The starting design was an antibody Fv modeled against a FeoA family protein from Campylobacterales. Its heavy and light chain loops met around one loop of the target and spread over the neighboring strands, with the light chain also reaching a helical patch.

Target sequence: MTLDEIIPYKPAIIKEITASGILLQKLFDMGFIEGTSIKLIRHSPLKDPIEVELLSYHITLRVNEAKAVKVSYE

Starting design: VH: EVQLVQSGAEVKKPGESLKISCKGSGYTFSYYDIGWVRQMPGKGLEWMGMISPFNSKAYYSEKFKVQVTISADKSISTAYLQWSSLKASDTAMYYCARKEFTPDGVSYYWGQGTLVTVSS VL: DIVMTQTPLSLSVTPGQPASISCRSSQSLVSEYVKALLHWYLQKPGQSPQLLIYEISNRASGVPDRFSGSGSGTDFTLKISRVEAEDVGVYYCMQEFPMTRTFGQGTKVEIK

Here is the predicted structure of the unmutated complex.
Amino acid sequence: MTLDEIIPYKPAIIKEITASGILLQKLFDMGFIEGTSIKLIRHSPLKDPIEVELLSYHITLRVNEAKAVKVSYE
Amino acid sequence: EVQLVQSGAEVKKPGESLKISCKGSGYTFSYYDIGWVRQMPGKGLEWMGMISPFNSKAYYSEKFKVQVTISADKSISTAYLQWSSLKASDTAMYYCARKEFTPDGVSYYWGQGTLVTVSS
Amino acid sequence: DIVMTQTPLSLSVTPGQPASISCRSSQSLVSEYVKALLHWYLQKPGQSPQLLIYEISNRASGVPDRFSGSGSGTDFTLKISRVEAEDVGVYYCMQEFPMTRTFGQGTKVEIK
Repeated sequence: MTLDEIIPYKPAIIKEITASGILLQKLFDMGFIEGTSIKLIRHSPLKDPIEVELLSYHITLRVNEAKAVKVSYE
Repeated sequence: EVQLVQSGAEVKKPGESLKISCKGSGYTFSYYDIGWVRQMPGKGLEWMGMISPFNSKAYYSEKFKVQVTISADKSISTAYLQWSSLKASDTAMYYCARKEFTPDGVSYYWGQGTLVTVSS
Repeated sequence: DIVMTQTPLSLSVTPGQPASISCRSSQSLVSEYVKALLHWYLQKPGQSPQLLIYEISNRASGVPDRFSGSGSGTDFTLKISRVEAEDVGVYYCMQEFPMTRTFGQGTKVEIK
């Protein structure tokens, strides 16, 4: 499943990043690396952007960016 | 109610090992990271690192990366800070802390502190 | 590491008067993806630290509205509109960037 689809406040583990180029590098620099724990905090009222918690800080992502982050609860 | 309860004060000699604890209660322990903060006598606060109990990964500030080990045991809702060989310069108060984001804002929960004294 | 510099390091205030504490970072704390990661803590005598202001300007739960935070880039300010006796202690700014977190040196606030 992708990051935009997870249950809010329940942690998941990043399994894969399917982005490429500049987005891939930016995600890695922010700590979006396989094995990192992540939480969805909220959707905006318009369902874009979303707010996620990673390494105890908040990151704002576009939904299309979040779909590049594959996660699981295990 | 959310609580972080730390282990009691320690008096140690240089070269001894030590493991201090921070037990979380009143919440799902594995859902929240636990940070460790040092305060040397008469000095300010220093962030040491944190543990994500959900995946058991620890993250360290560069200063403390080789000085301490941070870990957790989810089965007993406890985080740990550990030294293999204490130095006199490790004398300090050590706090654990947990951040929580809610729709109403941000809350921080701090342990009561563990005083570690290392002297000959 | 990002260095956080507070001024002043000590402040003596007459009760009811305003106080202002400055915090400067060695690097800009602005990012496209990350909310501004500057926080303020108070450590009262003999107590654990407590959060006052998060993300530059948001008051933590239960913090009186006489406390306010502002700033951007590298320069940040905590203001107390009317200092009360319960406000004594040491105030710290802290930055929270990926893989690094740093406190300022602290500002001791006392009542004259």

Residues are numbered sequentially along each chain, not by an antibody convention. Target L55, S56 and Y57 lay at the center of the site. Heavy M50 and Y59 rested against target L55, heavy D33 and K99 hydrogen-bonded to target S56, and light V34, L37 and P98 gathered around target Y57. Farther out, heavy Y31 and F54 covered the area near target P11, while light Y33 lay against target K26, M30 and L61. All structures here were computed, so every effect on binding is a prediction rather than a measurement.

The first mutant combined heavy Y59→H, light M99→Q and light R101→E, and it ranked far worse than the start. Heavy Y59 and, faintly, light M99 had touched target L55, while light R101 had hydrogen-bonded to its backbone. Glutamate cannot donate such a bond, which may have mattered, but the mutant had no reliable modeled position in which to check.

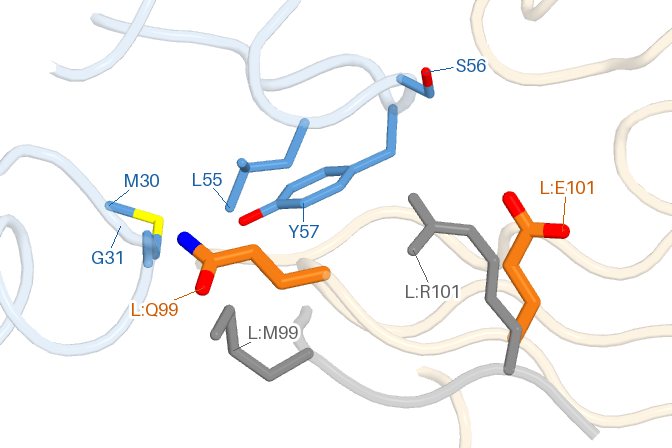
Light M99→Q and R101→E are overlaid on the earlier pose near target L55, S56 and Y57, with old side chains gray, new ones orange and target residues blue. Here and below, any dashes link polar atoms that lie close in one sampled model; the text counts only contacts that most of the models share.

With heavy Y32→R, heavy D33→Y and light R101→W, computed binding went down sharply. Heavy Y32 had only grazed target K39, whereas the other two residues had bonded to target S56 and L55. No dependable complex emerged. The large rings may have crowded that loop, and the arginine may have been repelled by the target lysine.

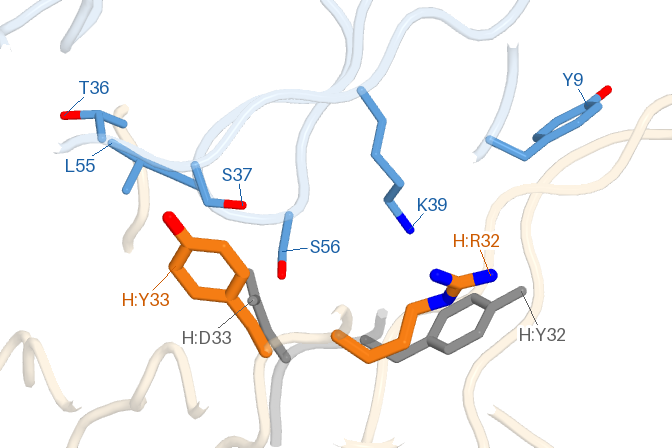
Heavy D33→Y and Y32→R are overlaid on the earlier pose beside target K39, L55 and S56.

Heavy Y31→G, heavy D33→Y and light Y33→N together ranked far worse. Besides replacing the aspartate at target S56, they removed a ring from each flank: heavy Y31 from target K10 and P11, and light Y33 from the helical patch, where it had also bonded to target E65. Lost packing is a plausible cause, although the new contacts were uncertain.

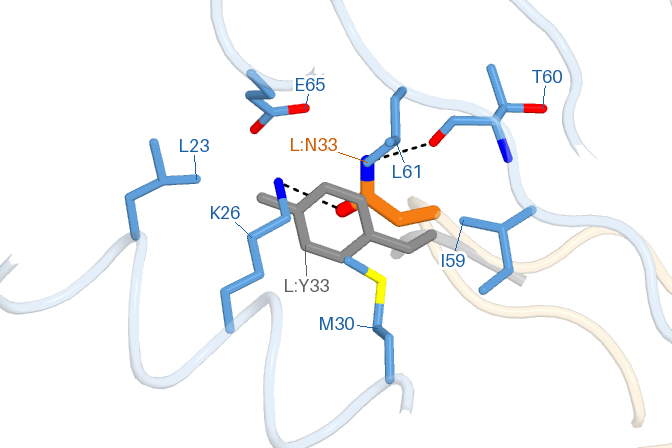
Light Y33→N is shown among target K26, M30, T60, L61 and E65.

The combination of heavy D33→Q, K57→L and Y59→I was expected to enhance affinity greatly, and it became the best design so far. The longer, neutral glutamine kept a hydrogen bond to target S56, reached its backbone too, and lay against target L55. Heavy L57, like the lysine before it, only skimmed the target, and heavy I59 stayed on target L55. Heavy Y31 also shifted, trading target K10 and K39 for I13, S37 and E74. The glutamine's richer contacts were suggestive, but this mutant could not assign the credit.

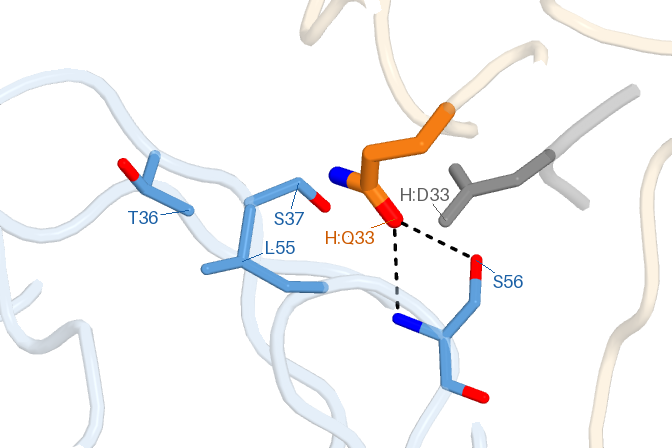
Heavy D33→Q is shown with target T36, S37, L55 and S56.

On that new background, heavy Y31→N alone sent computed binding far down. The tyrosine had covered target P11, I13 and S37 and hydrogen-bonded to the backbone of target E74. The mutant could not be placed with confidence, but asparagine is probably too short and polar to cover the same surface.

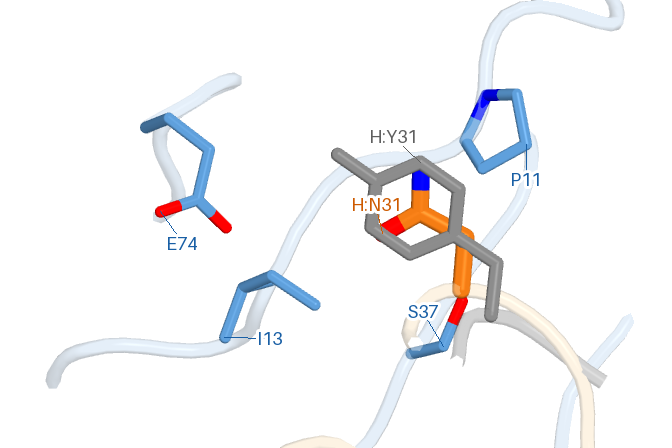
Heavy Y31→N is shown beside target P11, I13, S37 and E74.

Pairing heavy M50→F with heavy I59→M gave a mutant that ranked far worse than the best design so far. Both old side chains had pressed against target L55, and no trustworthy arrangement was found for the new ones. Since both replacements were hydrophobic, shape seems to matter around this leucine as well as nonpolar character.

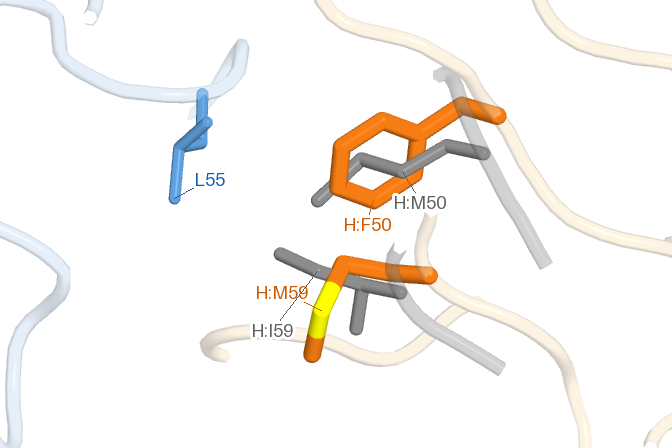
Heavy M50→F and I59→M are shown around target L55.

Heavy I59→Y, which restored the starting residue, ranked better and was carried forward. Either side chain contacted target L55, and heavy F101 actually lost contact with target I41, so the contacts did not explain the gain. A broad ring may simply cover the leucine better. By inference, the earlier triple substitution had improved despite its isoleucine.

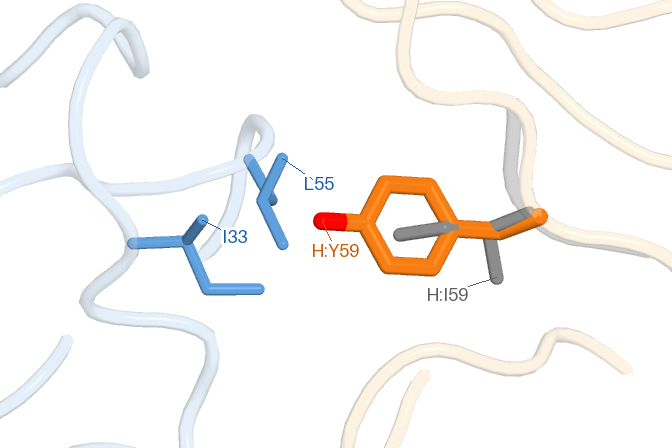
Heavy I59→Y is shown with target I33 and L55.

Heavy L57→K also restored a starting residue, and computed binding went down. Leucine and lysine both lay against target I33, and the mutant even gained a hydrogen bond from heavy Y32 to target K39. The likely difference is that a nonpolar isoleucine favors a nonpolar neighbor over a flexible, charged one. Heavy L57 stayed.

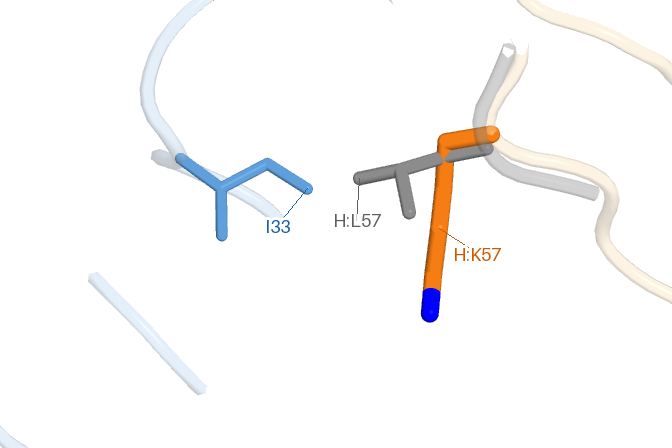
Heavy L57→K is shown next to target I33.

A mutant carrying heavy K99→L, heavy F101→Y and light E55→N was expected to reduce affinity greatly. Heavy L99 lost the lysine's hydrogen bonds to target S56, and light N55 lost the glutamate's bond to target H58. Heavy Y101 remained on target E53 and H58 but gave up contact with target Y57 and a backbone bond to target E53. New light chain contacts with target H58 apparently could not offset this thinner polar network.

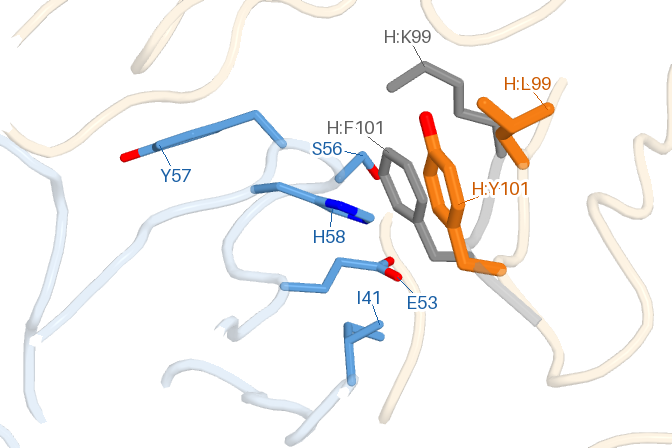
Heavy F101→Y and K99→L are shown with target E53, S56, Y57 and H58.

Heavy F54→A, heavy T102→P and light E96→Q ranked far worse as a set. Heavy F54 had covered target I13, G35 and E74, heavy T102 had brushed target Y9, and light E96 had leaned on target Y57. Alanine removes most of that covering surface, and proline could distort heavy CDR3, but without a credible pose these remained guesses.

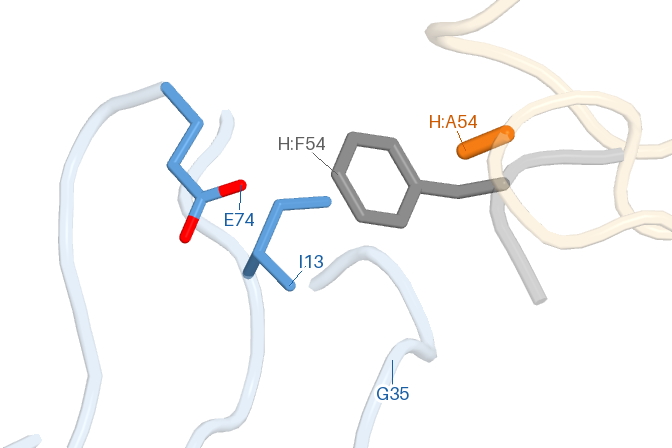
Heavy F54→A is overlaid on the earlier pose near target I13, G35 and E74.

After the single substitution heavy P103→G, computed binding fell steeply. Proline had rested on target Y9, which glycine scarcely reached. The salt bridge from heavy E100 to target K39 also disappeared, as did the contact between heavy F101 and target Y57. Because proline restricts the backbone and glycine frees it, the proline probably helped hold heavy CDR3 in shape.

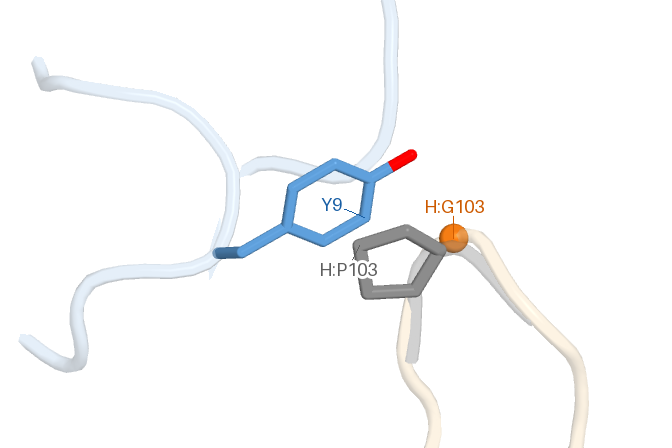
Heavy P103→G is shown beside target Y9.

Combining heavy Y31→H with light K35→N and L37→V produced a mutant that ranked worse. Histidine kept a ring on target P11 and I13 and bonded to target S37, but lost the bond to target E74. Light N35 exchanged a salt bridge with target E51 for contacts with target H58 and T60, and the shorter light V37 no longer reached target Y57. Any of these losses could have contributed.

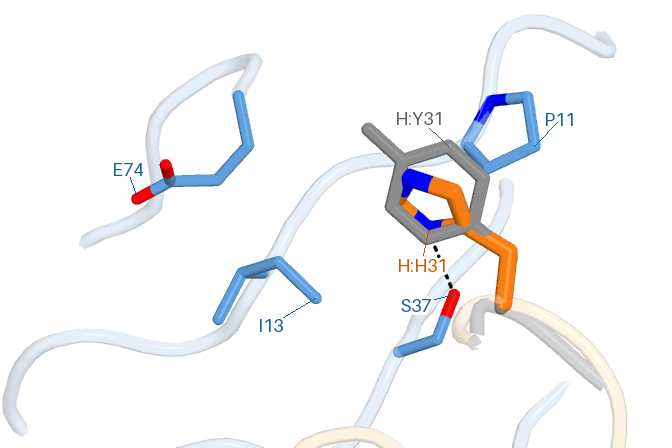
Heavy Y31→H is shown with target P11, I13, S37 and E74.

For heavy E100→V, light E32→R and light R101→Q, the expectation was a large reduction in affinity. Light E32 had sat near the like charge of target E65, so arginine there looked chemically reasonable. However, the mutant also removed the salt bridge to target K39 and replaced the arginine that bonded to the backbone of target L55. Its placement was too uncertain to reveal new contacts.

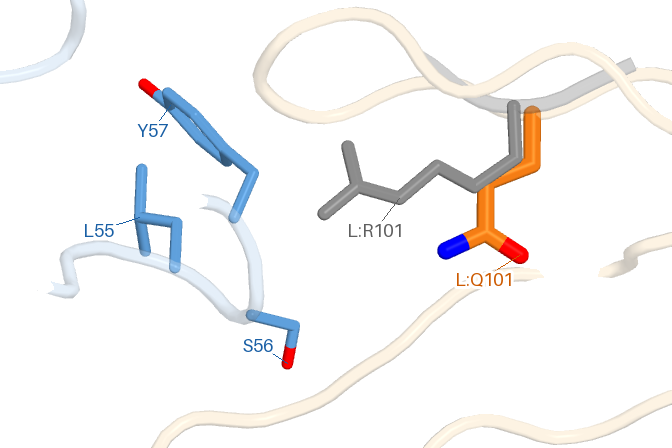
Light R101→Q is shown near target L55, S56 and Y57.

Heavy S52→H with heavy F101→Y ranked far worse. The small serine had just touched target G35 and T36, and the phenylalanine had fitted against target E53, Y57 and H58. No convincing complex was obtained. Histidine may have been too bulky, or the added hydroxyl poorly accommodated, though heavy F101→Y was never tested alone.

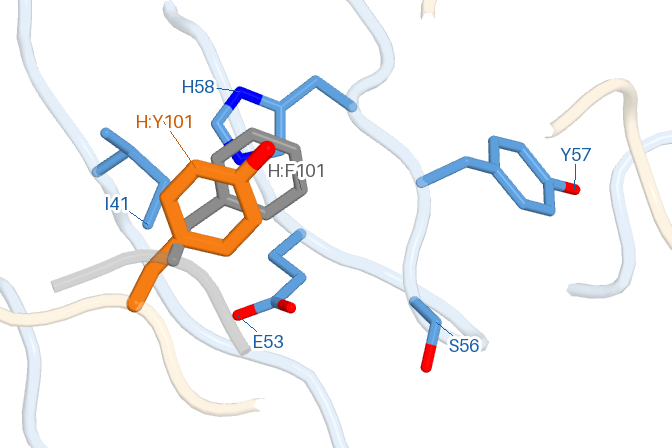
Heavy F101→Y is shown among target I41, E53, Y57 and H58.

When heavy F101→A was joined by light L37→Y and R101→E, computed binding dropped a long way. These substitutions removed the ring beside target H58, enlarged a neighbor of target Y57 and reversed the charge next to the backbone of target L55. All could have disturbed the center of the site, but the mutant's pose was unresolved.

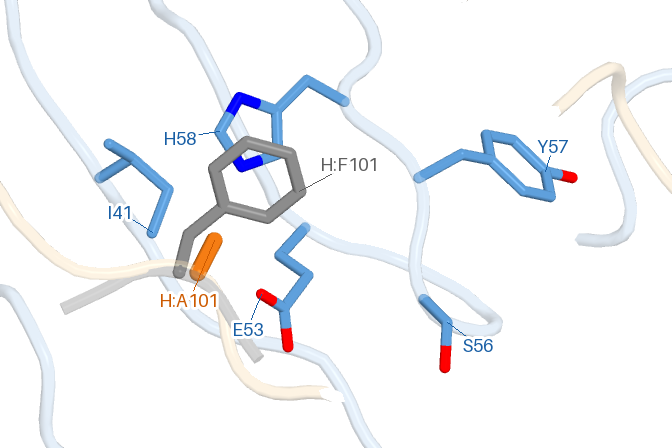
Heavy F101→A is shown among target I41, E53, Y57 and H58.

Heavy Q33→P with light K35→Y was expected to enhance affinity, and both were kept. Proline stayed against target L55 while giving up the glutamine's hydrogen bonds to target S56. Light Y35 only grazed target H58, and replacing the lysine removed both a salt bridge with target E51 and a like-charge approach to target R42. Elsewhere, heavy Y32 bonded to target K39, heavy F101 regained target I41 and light L37 reached target H58, while light V34 left target Y57. A stiffer loop or reduced repulsion might explain the gain, but neither substitution was isolated.

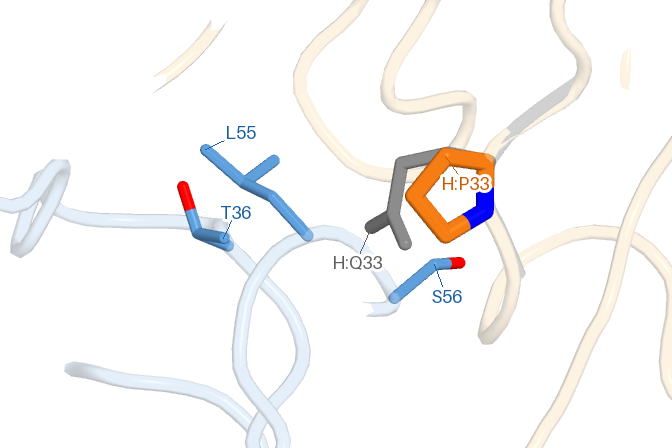
Heavy Q33→P is shown with target T36, L55 and S56.

That mutant was the best overall and ranked far better than the start, with a confidently predicted interface. It differed from the start by heavy D33→P, heavy K57→L and light K35→Y.

Final design: VH: EVQLVQSGAEVKKPGESLKISCKGSGYTFSYYPIGWVRQMPGKGLEWMGMISPFNSLAYYSEKFKVQVTISADKSISTAYLQWSSLKASDTAMYYCARKEFTPDGVSYYWGQGTLVTVSS VL: DIVMTQTPLSLSVTPGQPASISCRSSQSLVSEYVYALLHWYLQKPGQSPQLLIYEISNRASGVPDRFSGSGSGTDFTLKISRVEAEDVGVYYCMQEFPMTRTFGQGTKVEIK

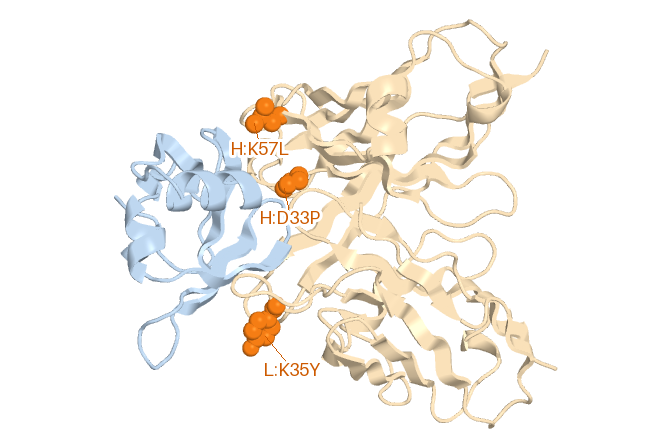
The whole final complex is shown with the target pale blue, the binder pale orange and the side chains that differ from the start as orange spheres.

The predictions favored a binder that fitted closely around target L55 through H58. Target L55 was enclosed by heavy P33, M50 and Y59, with tyrosine preferred to isoleucine at the last of these. Light R101 and heavy K99 supplied hydrogen bonds to the target loop's backbone, heavy F101 and light L37 gave target Y57 and H58 nonpolar neighbors, and light E55 bonded to target H58. On the flanks, single substitutions supported a large aromatic at heavy 31, leucine over lysine at heavy 57 and proline at heavy 103. Evidence for the rings of heavy F54 and light Y33, the acid of heavy E100 and most of the central residues came only from combined substitutions and was less certain.

The predictions argued against shrinking the contacting aromatics, loosening heavy CDR3, or replacing the basic residues that bonded to the target backbone. They did not require every polar contact, since the best design gave up hydrogen bonds at heavy 33 and a salt bridge at light 35 and still ranked better.